# Side-chain swaps in a nanobody against an Lrp/AsnC family regulator

The target was an Lrp/AsnC family transcriptional regulator from the TACK group.

Target sequence: MQNMKALALIRIKGQSSPQKGIQAILKVQGVEMAFPVFGRFDAVALLSAENLEKLKETVLKIRAVEGVKKTETLIQV

Starting nanobody, numbered sequentially along the chain: QVQLVESGGGLVQPGRSLRLSCAASGYTLSGAAVAWYRQAPGKQRELVASIFADDTTDYADSVKGRFTISRDNGKNTVYLQMNSLKPEDTAVYYCNVLLEDYWGQGTQVTVSS

In silico complex, binder last:
């Protein structure tokens, strides 16, 4: 069984603590790494999931984290 | 201690409407991200609709324009309004608190002639 890999590009609300947001994102099942970036997005998370449905659940949970404004997902091919 | 109770399911003809409710006890839904899932016999559970703390929403393509998720914080309840129901909407519908992974027991929706 091969896990799917993906990259979540995350925008965090400007008044939110990026450090707290990243700590919460790291606790979500399926997140292998997360770190802040500069640019159009404020953080990036590396995701691993058993299948597409699990990947969607991980992204949904990241989006539910306080301070997360928007996510875009890039699935490894 | 935390309980989510889904209600409002039933048997209806195609084209009709149902409104599902997810009422919480032991947990406050007003700041939570809540989703509706459904599972038909022999199929994987699938995400239907989500509502986030800021009341933004997201929908599966198969239900966009027909289903609406909403929240009533005064009643500690999340709703799923299901219009223009089709036989393929037949499933057990579950509500879920995303970050805490709390689940209800589900409510059956059957759409049949």
């Amino acid at each position: 069984m091969q896990n799917m890999k993906a990259l979540a590009l995350i925008r965090i609300k400007g008044q939110s603590s990026p450090q707290k947001g990243i700590q919460a994102i790291l606790k979500v099942q399926g997140v292998e790494m997360a770190f802040p970036v500069f640019g159009r997005f404020d953080a990036v998370a590396l995701l691993s999931a058993e299948n597409l449905e699990k990947l969607k659940e991980t992204v949904l949970k990241i989006r539910a984290v306080e301070g997360v404004k928007k996510t875009e997902t890039l699935i490894q091919v | 201690q935390v309980q989510l109770v889904e209600s409002g399911g039933g048997l209806v003809q195609p084209g009709r409407s149902l409104r599902l409710s997810c009422a919480a006890s032991g947990y406050t839904l007003s700041g939570a991200a809540v989703a509706w899932y459904r599972q038909a016999p022999g199929k994987q559970r699938e995400l239907v609709a989500s509502i986030f703390a800021d009341d933004t929403t997201d929908y599966a393509d198969s239900v966009k324009g027909r289903f609406t998720i909403s929240r009533d914080n005064g009643k500690n309840t999340v709703y799923l309004q299901m219009n223009s129901l089709k036989p393929e909407d037949t499933a057990v519908y579950y509500c879920n608190v995303l970050l805490e992974d709390y689940w209800g027991q589900g409510t059956q929706v059957t759409v049949s002639s």

All structures and binding outcomes here were predicted by computation, and none was measured.

## CDR2 and CDR3 against the target helix

In silico, D58R lowered affinity sharply relative to the starting design, the first reference. The binder's Asp58, in CDR2, had formed a salt bridge with the target's Arg63, and the variant could not be placed reliably. Setting one positive charge against another probably turned attraction into repulsion.

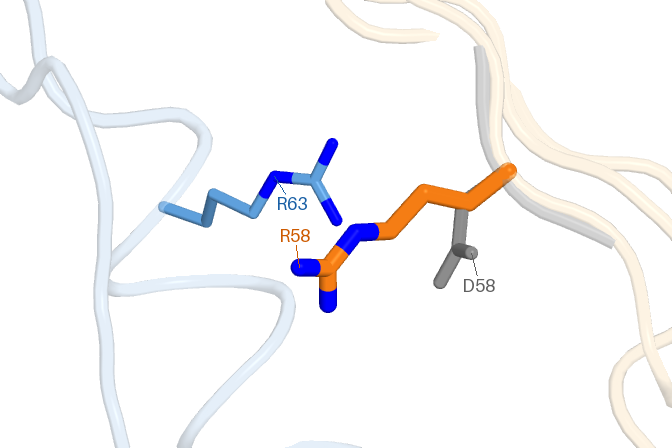
D58R beside the target's Arg63, laid onto the earlier pose, with the old side chain in gray, the new one in orange and the target in blue. Throughout, dashed lines are the polar contacts of just the one model drawn; the description keeps to bonds found in a majority of the models.

As a result of L99K, predicted affinity decreased. Leu99, in CDR3, had rested against the target's Lys61, Ala64 and Val65, whereas the lysine variant found no dependable binding mode. A charged amine presumably suited neither the nonpolar residues nor the nearby lysine.

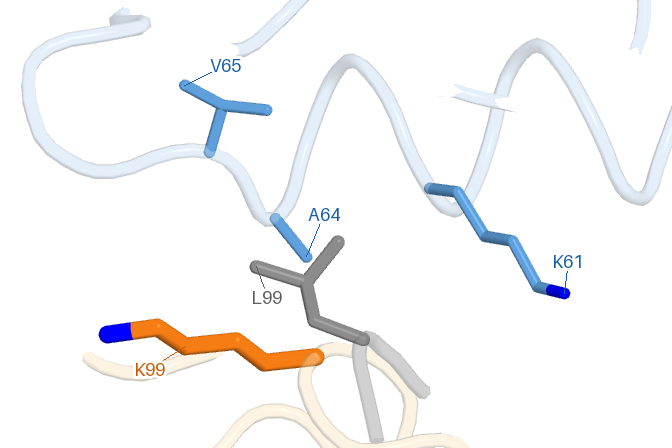
L99K with the target's Lys61, Ala64 and Val65.

With S50V+T57F installed, the nanobody was predicted to be a superior binder, and it became the reference. In CDR2, Ser50 had only grazed the target's Leu60, while valine packed against it. Thr57 had brushed the target's Arg63, but phenylalanine made no lasting contact. Added hydrophobic packing was a plausible explanation, although the two swaps were not separated.

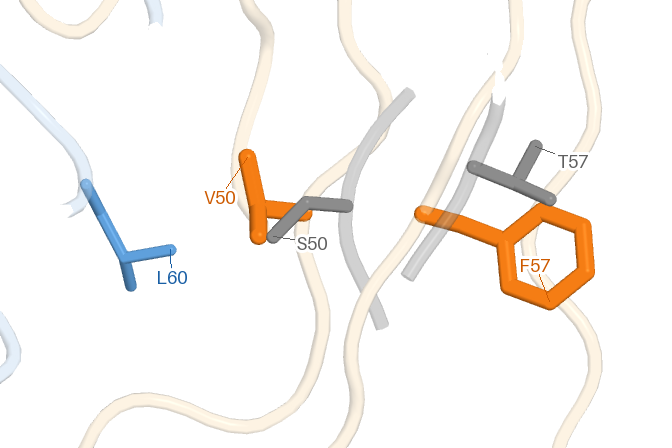
S50V+T57F with the target's Leu60.

The next change was V50S+L99I, and the computed outcome was a decline in binding. Serine still lay against the target's Leu60. Ile99 kept the target's Ala64 and Val65 but lost Lys61, which formed a salt bridge with the binder's Asp101 instead. The β-branched isoleucine may have fitted less well than leucine, though either swap could have been responsible.

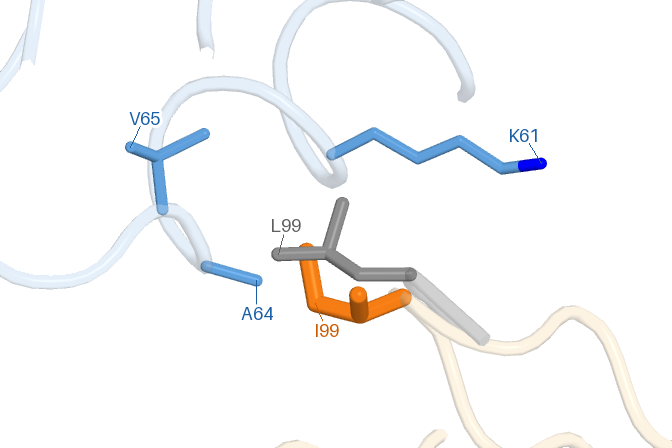
L99I with the target's Lys61, Ala64 and Val65.

V50L+F52Y was a predicted loss for binding. Leu50 retained the contact with the target's Leu60. The CDR2 residue Phe52 had spanned the target's Leu60, Arg63 and Ala64, but tyrosine reached only the latter two. The binder's Leu98 gained packing on the target's Lys61, while Ala33 in CDR1 came away from the target's Ala64. Two larger side chains may together have shifted the nanobody along the helix.

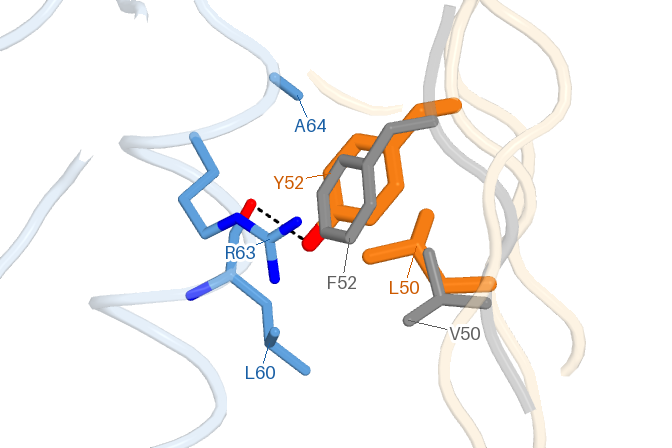
V50L+F52Y with the target's Leu60, Arg63 and Ala64.

When T56M+D58G was present, the modelled hold on the target loosened. In this reference, Thr56 of CDR2 had hydrogen-bonded to the target's Arg63, and Asp58 had no persistent partner. The variant adopted a different pose, with Met56 against the target's Leu9, Gly39 and Phe41, and Gly58 skimming its Pro36 and Val37. Removing both polar groups near Arg63 may have weakened the preference for the original site.

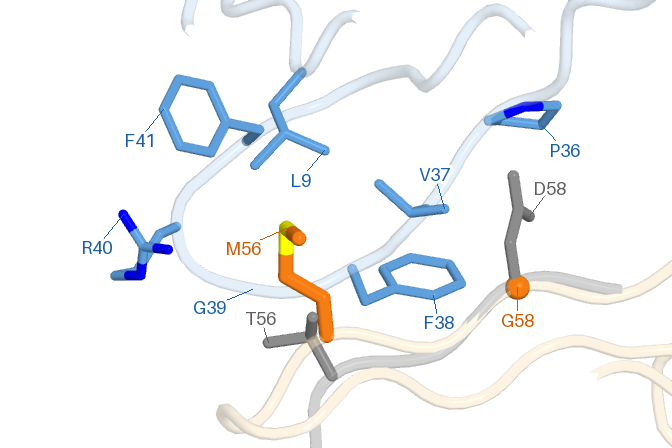
T56M+D58G, with the old binder laid onto the new pose, near the target's Leu9, Pro36, Val37, Gly39 and Phe41.

## The CDR3 edge of the Leu60 patch

In silico, L98P raised affinity, and this variant became the reference. Leu98 had been in only marginal contact with the target's Leu60 and Lys61, whereas proline sat against Leu60. The framework residue Gln44 also gained packing on the target's Glu53. The compact ring, which restricts the backbone, may have held CDR3 in a shape that let the nanobody settle along the helix.

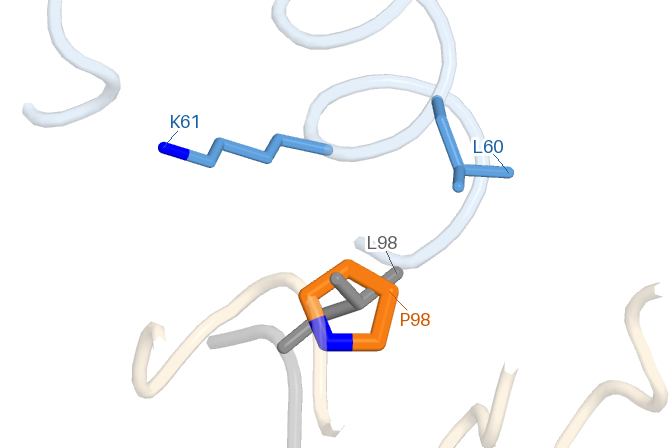
L98P with the target's Leu60 and Lys61.

As a result of V50T+P98L, computed affinity fell. Thr50 packed on the target's Leu60 as valine had, and the restored Leu98 contacted both Leu60 and Ala64 of the target. The binder's Gln44, however, lost the target's Glu53. This was consistent with a benefit from proline that depended on loop shape more than on local contacts, although the threonine could also have contributed.

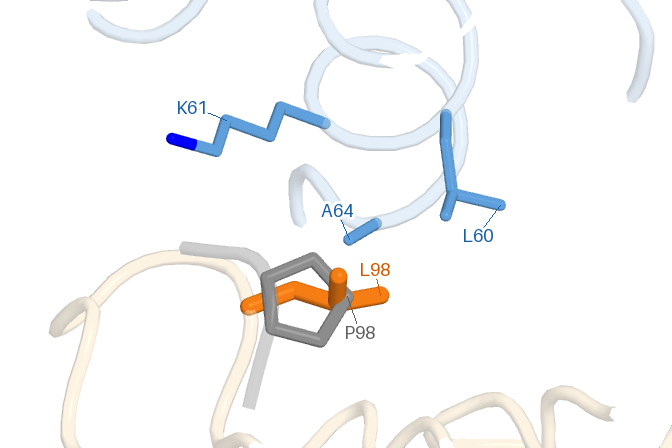
P98L with the target's Leu60, Lys61 and Ala64.

## The surroundings of Arg63 and Ala64

With T56S installed, the nanobody was predicted to be an equivalent binder, and the swap was not carried forward. In these models neither threonine nor serine held a consistent target contact, so removing a methyl group appeared to matter little.

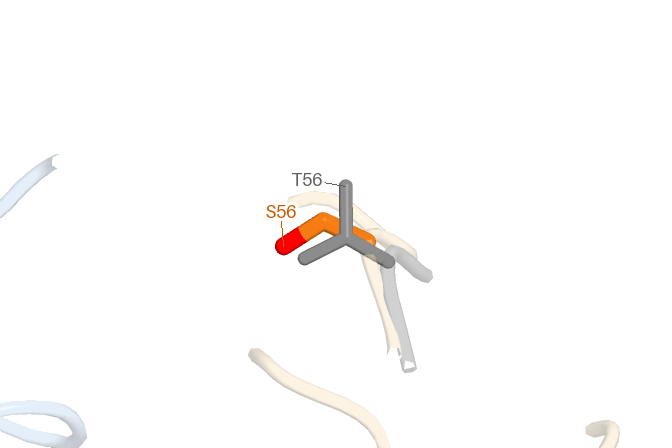
T56S, with no target residue close enough to be drawn.

The reference was next changed by A33Y+D58V, and the predicted outcome was a steep decline. The binder's Ala33 had packed on the target's Ala64, and in this reference Asp58 was again paired with the target's Arg63. No trustworthy complex emerged for the variant. Tyrosine may have been too large for a snug alanine-to-alanine contact, and valine could not supply the charge, but their effects could not be told apart.

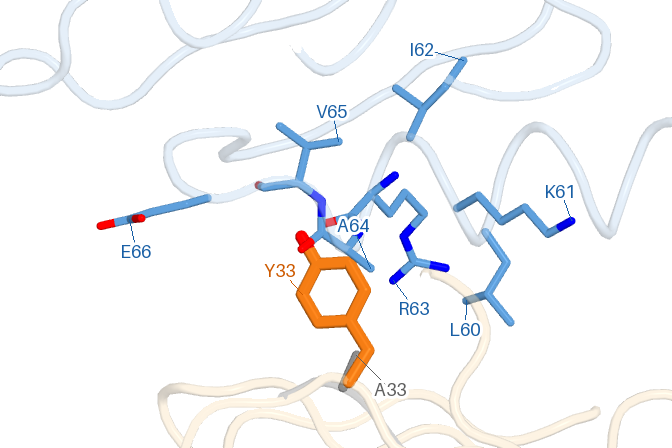
A33Y, laid onto the earlier pose, with the target's stretch from Leu60 to Glu66, including Ala64.

D58Y was a large predicted loss for binding. The salt bridge from the binder's Asp58 disappeared, and tyrosine found no stable partner. The target's Arg63 instead formed a salt bridge with the binder's Asp54 and a hydrogen bond with its Thr56. Meanwhile, the binder's Gln44 lost the target's Glu53, and its Phe52 lost the target's Ala64. Since Arg63 still had partners, the bulky ring may have done harm beyond the loss of charge.

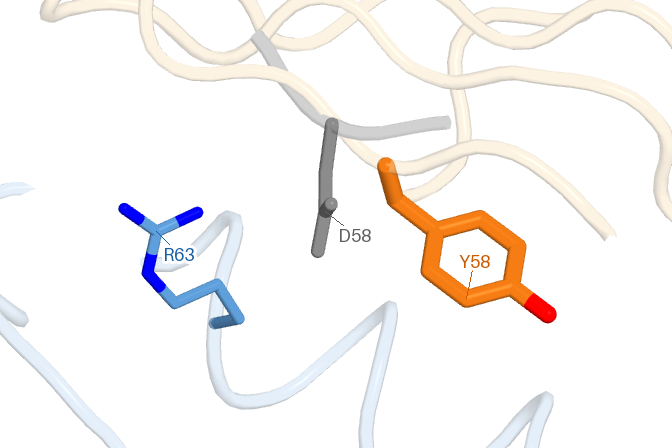
D58Y with the target's Arg63.

When F57S was present, the modelled grip on the target held, and the reference kept Phe57. Neither side chain engaged the target in a sustained way, which suggested that the aromatic ring was dispensable in this background.

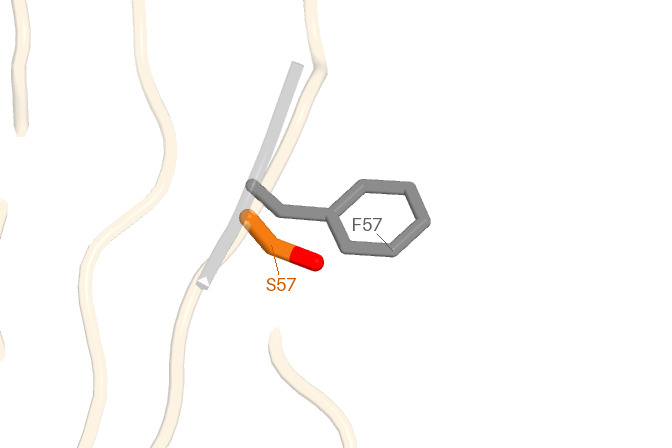
F57S, with no target residue near enough to be shown.

## The nonpolar face from Leu60 to Val65

In silico, A35G+F52L lowered affinity greatly. Ala35, in CDR1, had lightly touched the target's Leu60, and the binder's Phe52 had covered the target's Leu60, Arg63 and Ala64. The variant's placement was uncertain, so its contacts could not explain the result. Both swaps removed nonpolar surface and may have left the patch poorly filled.

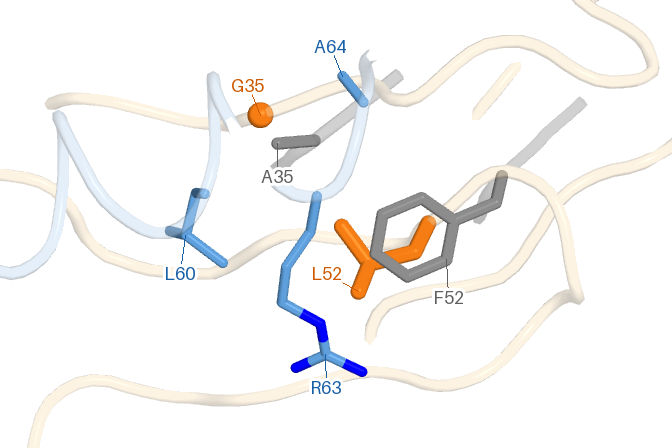
A35G+F52L with the target's Leu60, Arg63 and Ala64.

As a result of A35P+L99F, predicted affinity dropped steeply. The binder's Ala35 had bordered the target's Leu60, and its Leu99 had met the target's Lys61, Ala64 and Val65, but the variant did not dock convincingly. Proline may have distorted the β-strand at position 35, or phenylalanine may have overfilled the leucine's place.

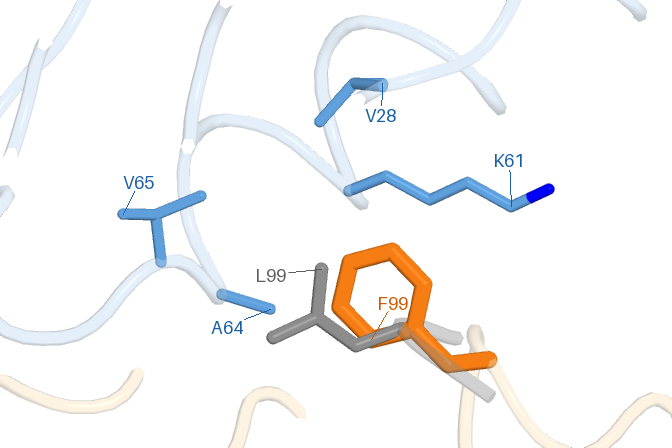
L99F with the target's Val28, Lys61, Ala64 and Val65.

With D58E+L99M installed, the nanobody was predicted to be a far inferior binder. These conservative swaps replaced the binder's Asp58, paired with the target's Arg63, and its Leu99, set against the target's Lys61, Ala64 and Val65. No reliable pose resulted. Charge and hydrophobicity were preserved, so length or shape probably mattered at one or both positions.

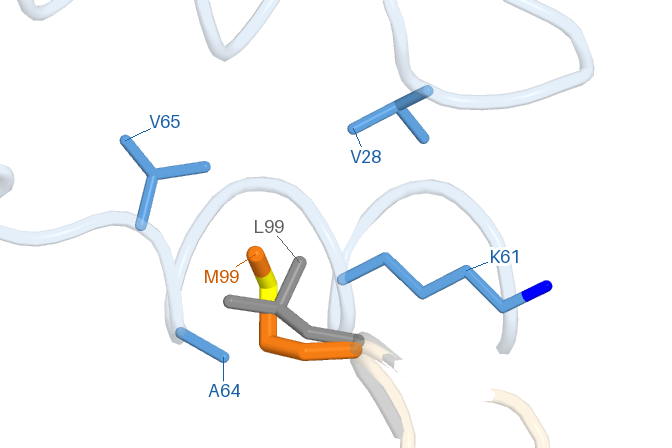
L99M, laid onto the earlier pose, with the target's Val28, Lys61, Ala64 and Val65.

Another change was A35I+F52Y, and the computed outcome was a large decline. Both original residues had touched the target's Leu60, with the binder's Phe52 also reaching the target's Arg63 and Ala64. The model gave no credible arrangement for the variant. Isoleucine may have crowded the patch, and the tyrosine hydroxyl may have been poorly accommodated, but neither was tested alone.

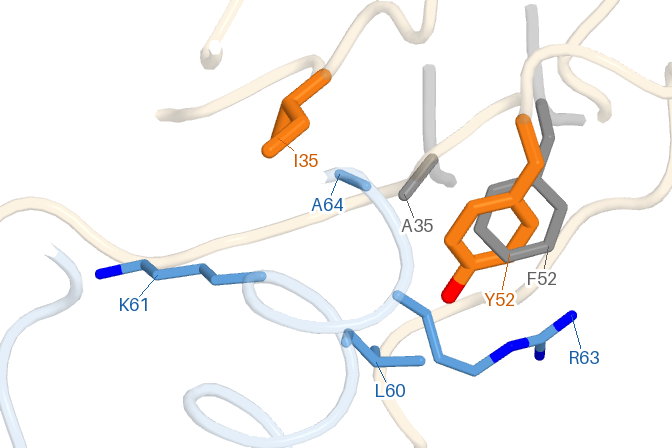
A35I+F52Y with the target's Leu60, Lys61, Arg63 and Ala64.

V50S+T56S was a predicted gain for binding and became the reference. Ser50 made only slight contact with the target's Leu60, where valine had packed, and Ser56 hydrogen-bonded to the target's Arg63, which Thr56 had not done in the outgoing reference. Arg63 exchanged its salt bridge with the binder's Asp58 for one with Asp54. The framework residue Leu47 gained a backbone hydrogen bond to the target's Glu53, while the binder's Phe52 lost the target's Ala64. Because T56S alone had been neutral, the gain apparently required Ser50, alone or together with Ser56. The smaller side chains may have allowed the nanobody to reseat in this Pro98 background.

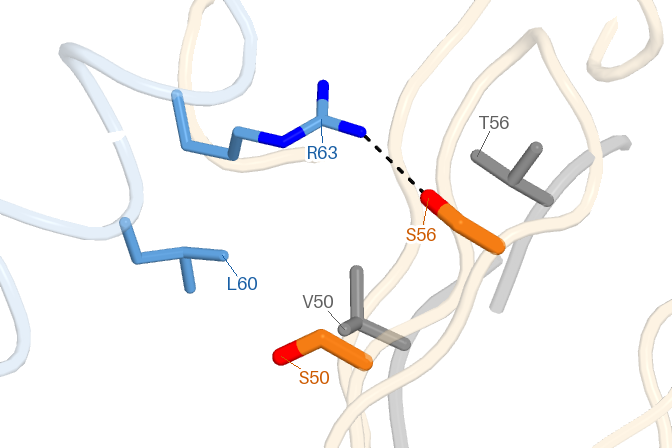
V50S+T56S with the target's Leu60 and Arg63.

## The resulting interface

The V50S+T56S variant was the best design overall. It differed from the start by T56S+T57F+L98P, position 50 having returned to serine. It was predicted to bind far better than the starting nanobody, although confidence in its interface was only moderate.

Final sequence: QVQLVESGGGLVQPGRSLRLSCAASGYTLSGAAVAWYRQAPGKQRELVASIFADDSFDYADSVKGRFTISRDNGKNTVYLQMNSLKPEDTAVYYCNVPLEDYWGQGTQVTVSS

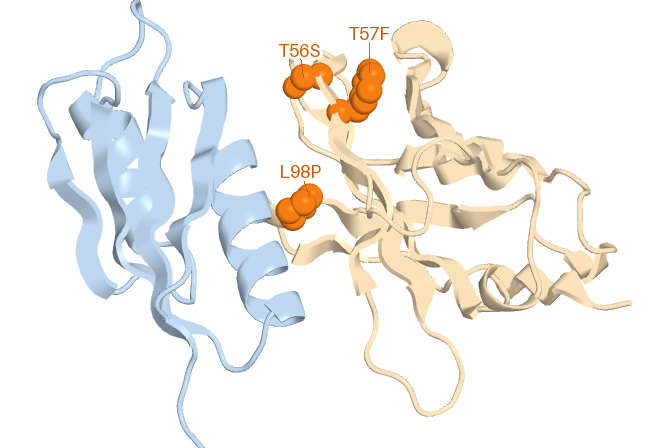
The whole final complex, with the target in pale blue, the binder in pale orange and the side chains that differ from the start as orange spheres.

## What the predictions favored

The predictions favored close nonpolar packing on the target's helical face from Leu60 to Val65. The binder's Tyr37, Leu47, Phe52 and Pro98 gathered around the target's Leu60, while Ala33 met its Ala64 and Leu99 covered its Lys61, Ala64 and Val65. The preferred binder residues were proline at 98, leucine at 99, phenylalanine at 52 and alanine at 33 and 35, although the evidence for 33, 35 and 52 came only from paired swaps. Position 50 accepted serine or valine depending on its background, and position 57 appeared permissive.

The target's Arg63 was best served by short acidic and hydroxyl side chains, namely the binder's Asp54, Ser56 and Asp58. Every variant that replaced Asp58 fared worse, even though its salt bridge was absent from the final model.

The framework extended the interface: Gln44 hydrogen-bonded to the target's Asn51, Arg45 paired with its Glu57, and Leu47 made the backbone hydrogen bond to its Glu53. Like charges remained between the binder's Arg45 and the target's Lys54, and between the binder's Glu46 and the target's Glu53, but no swap probed them.

The predictions argued against a positive charge at binder position 58 or 99, an aromatic ring at 58, and changes of size or shape at 33, 35, 52 and 99.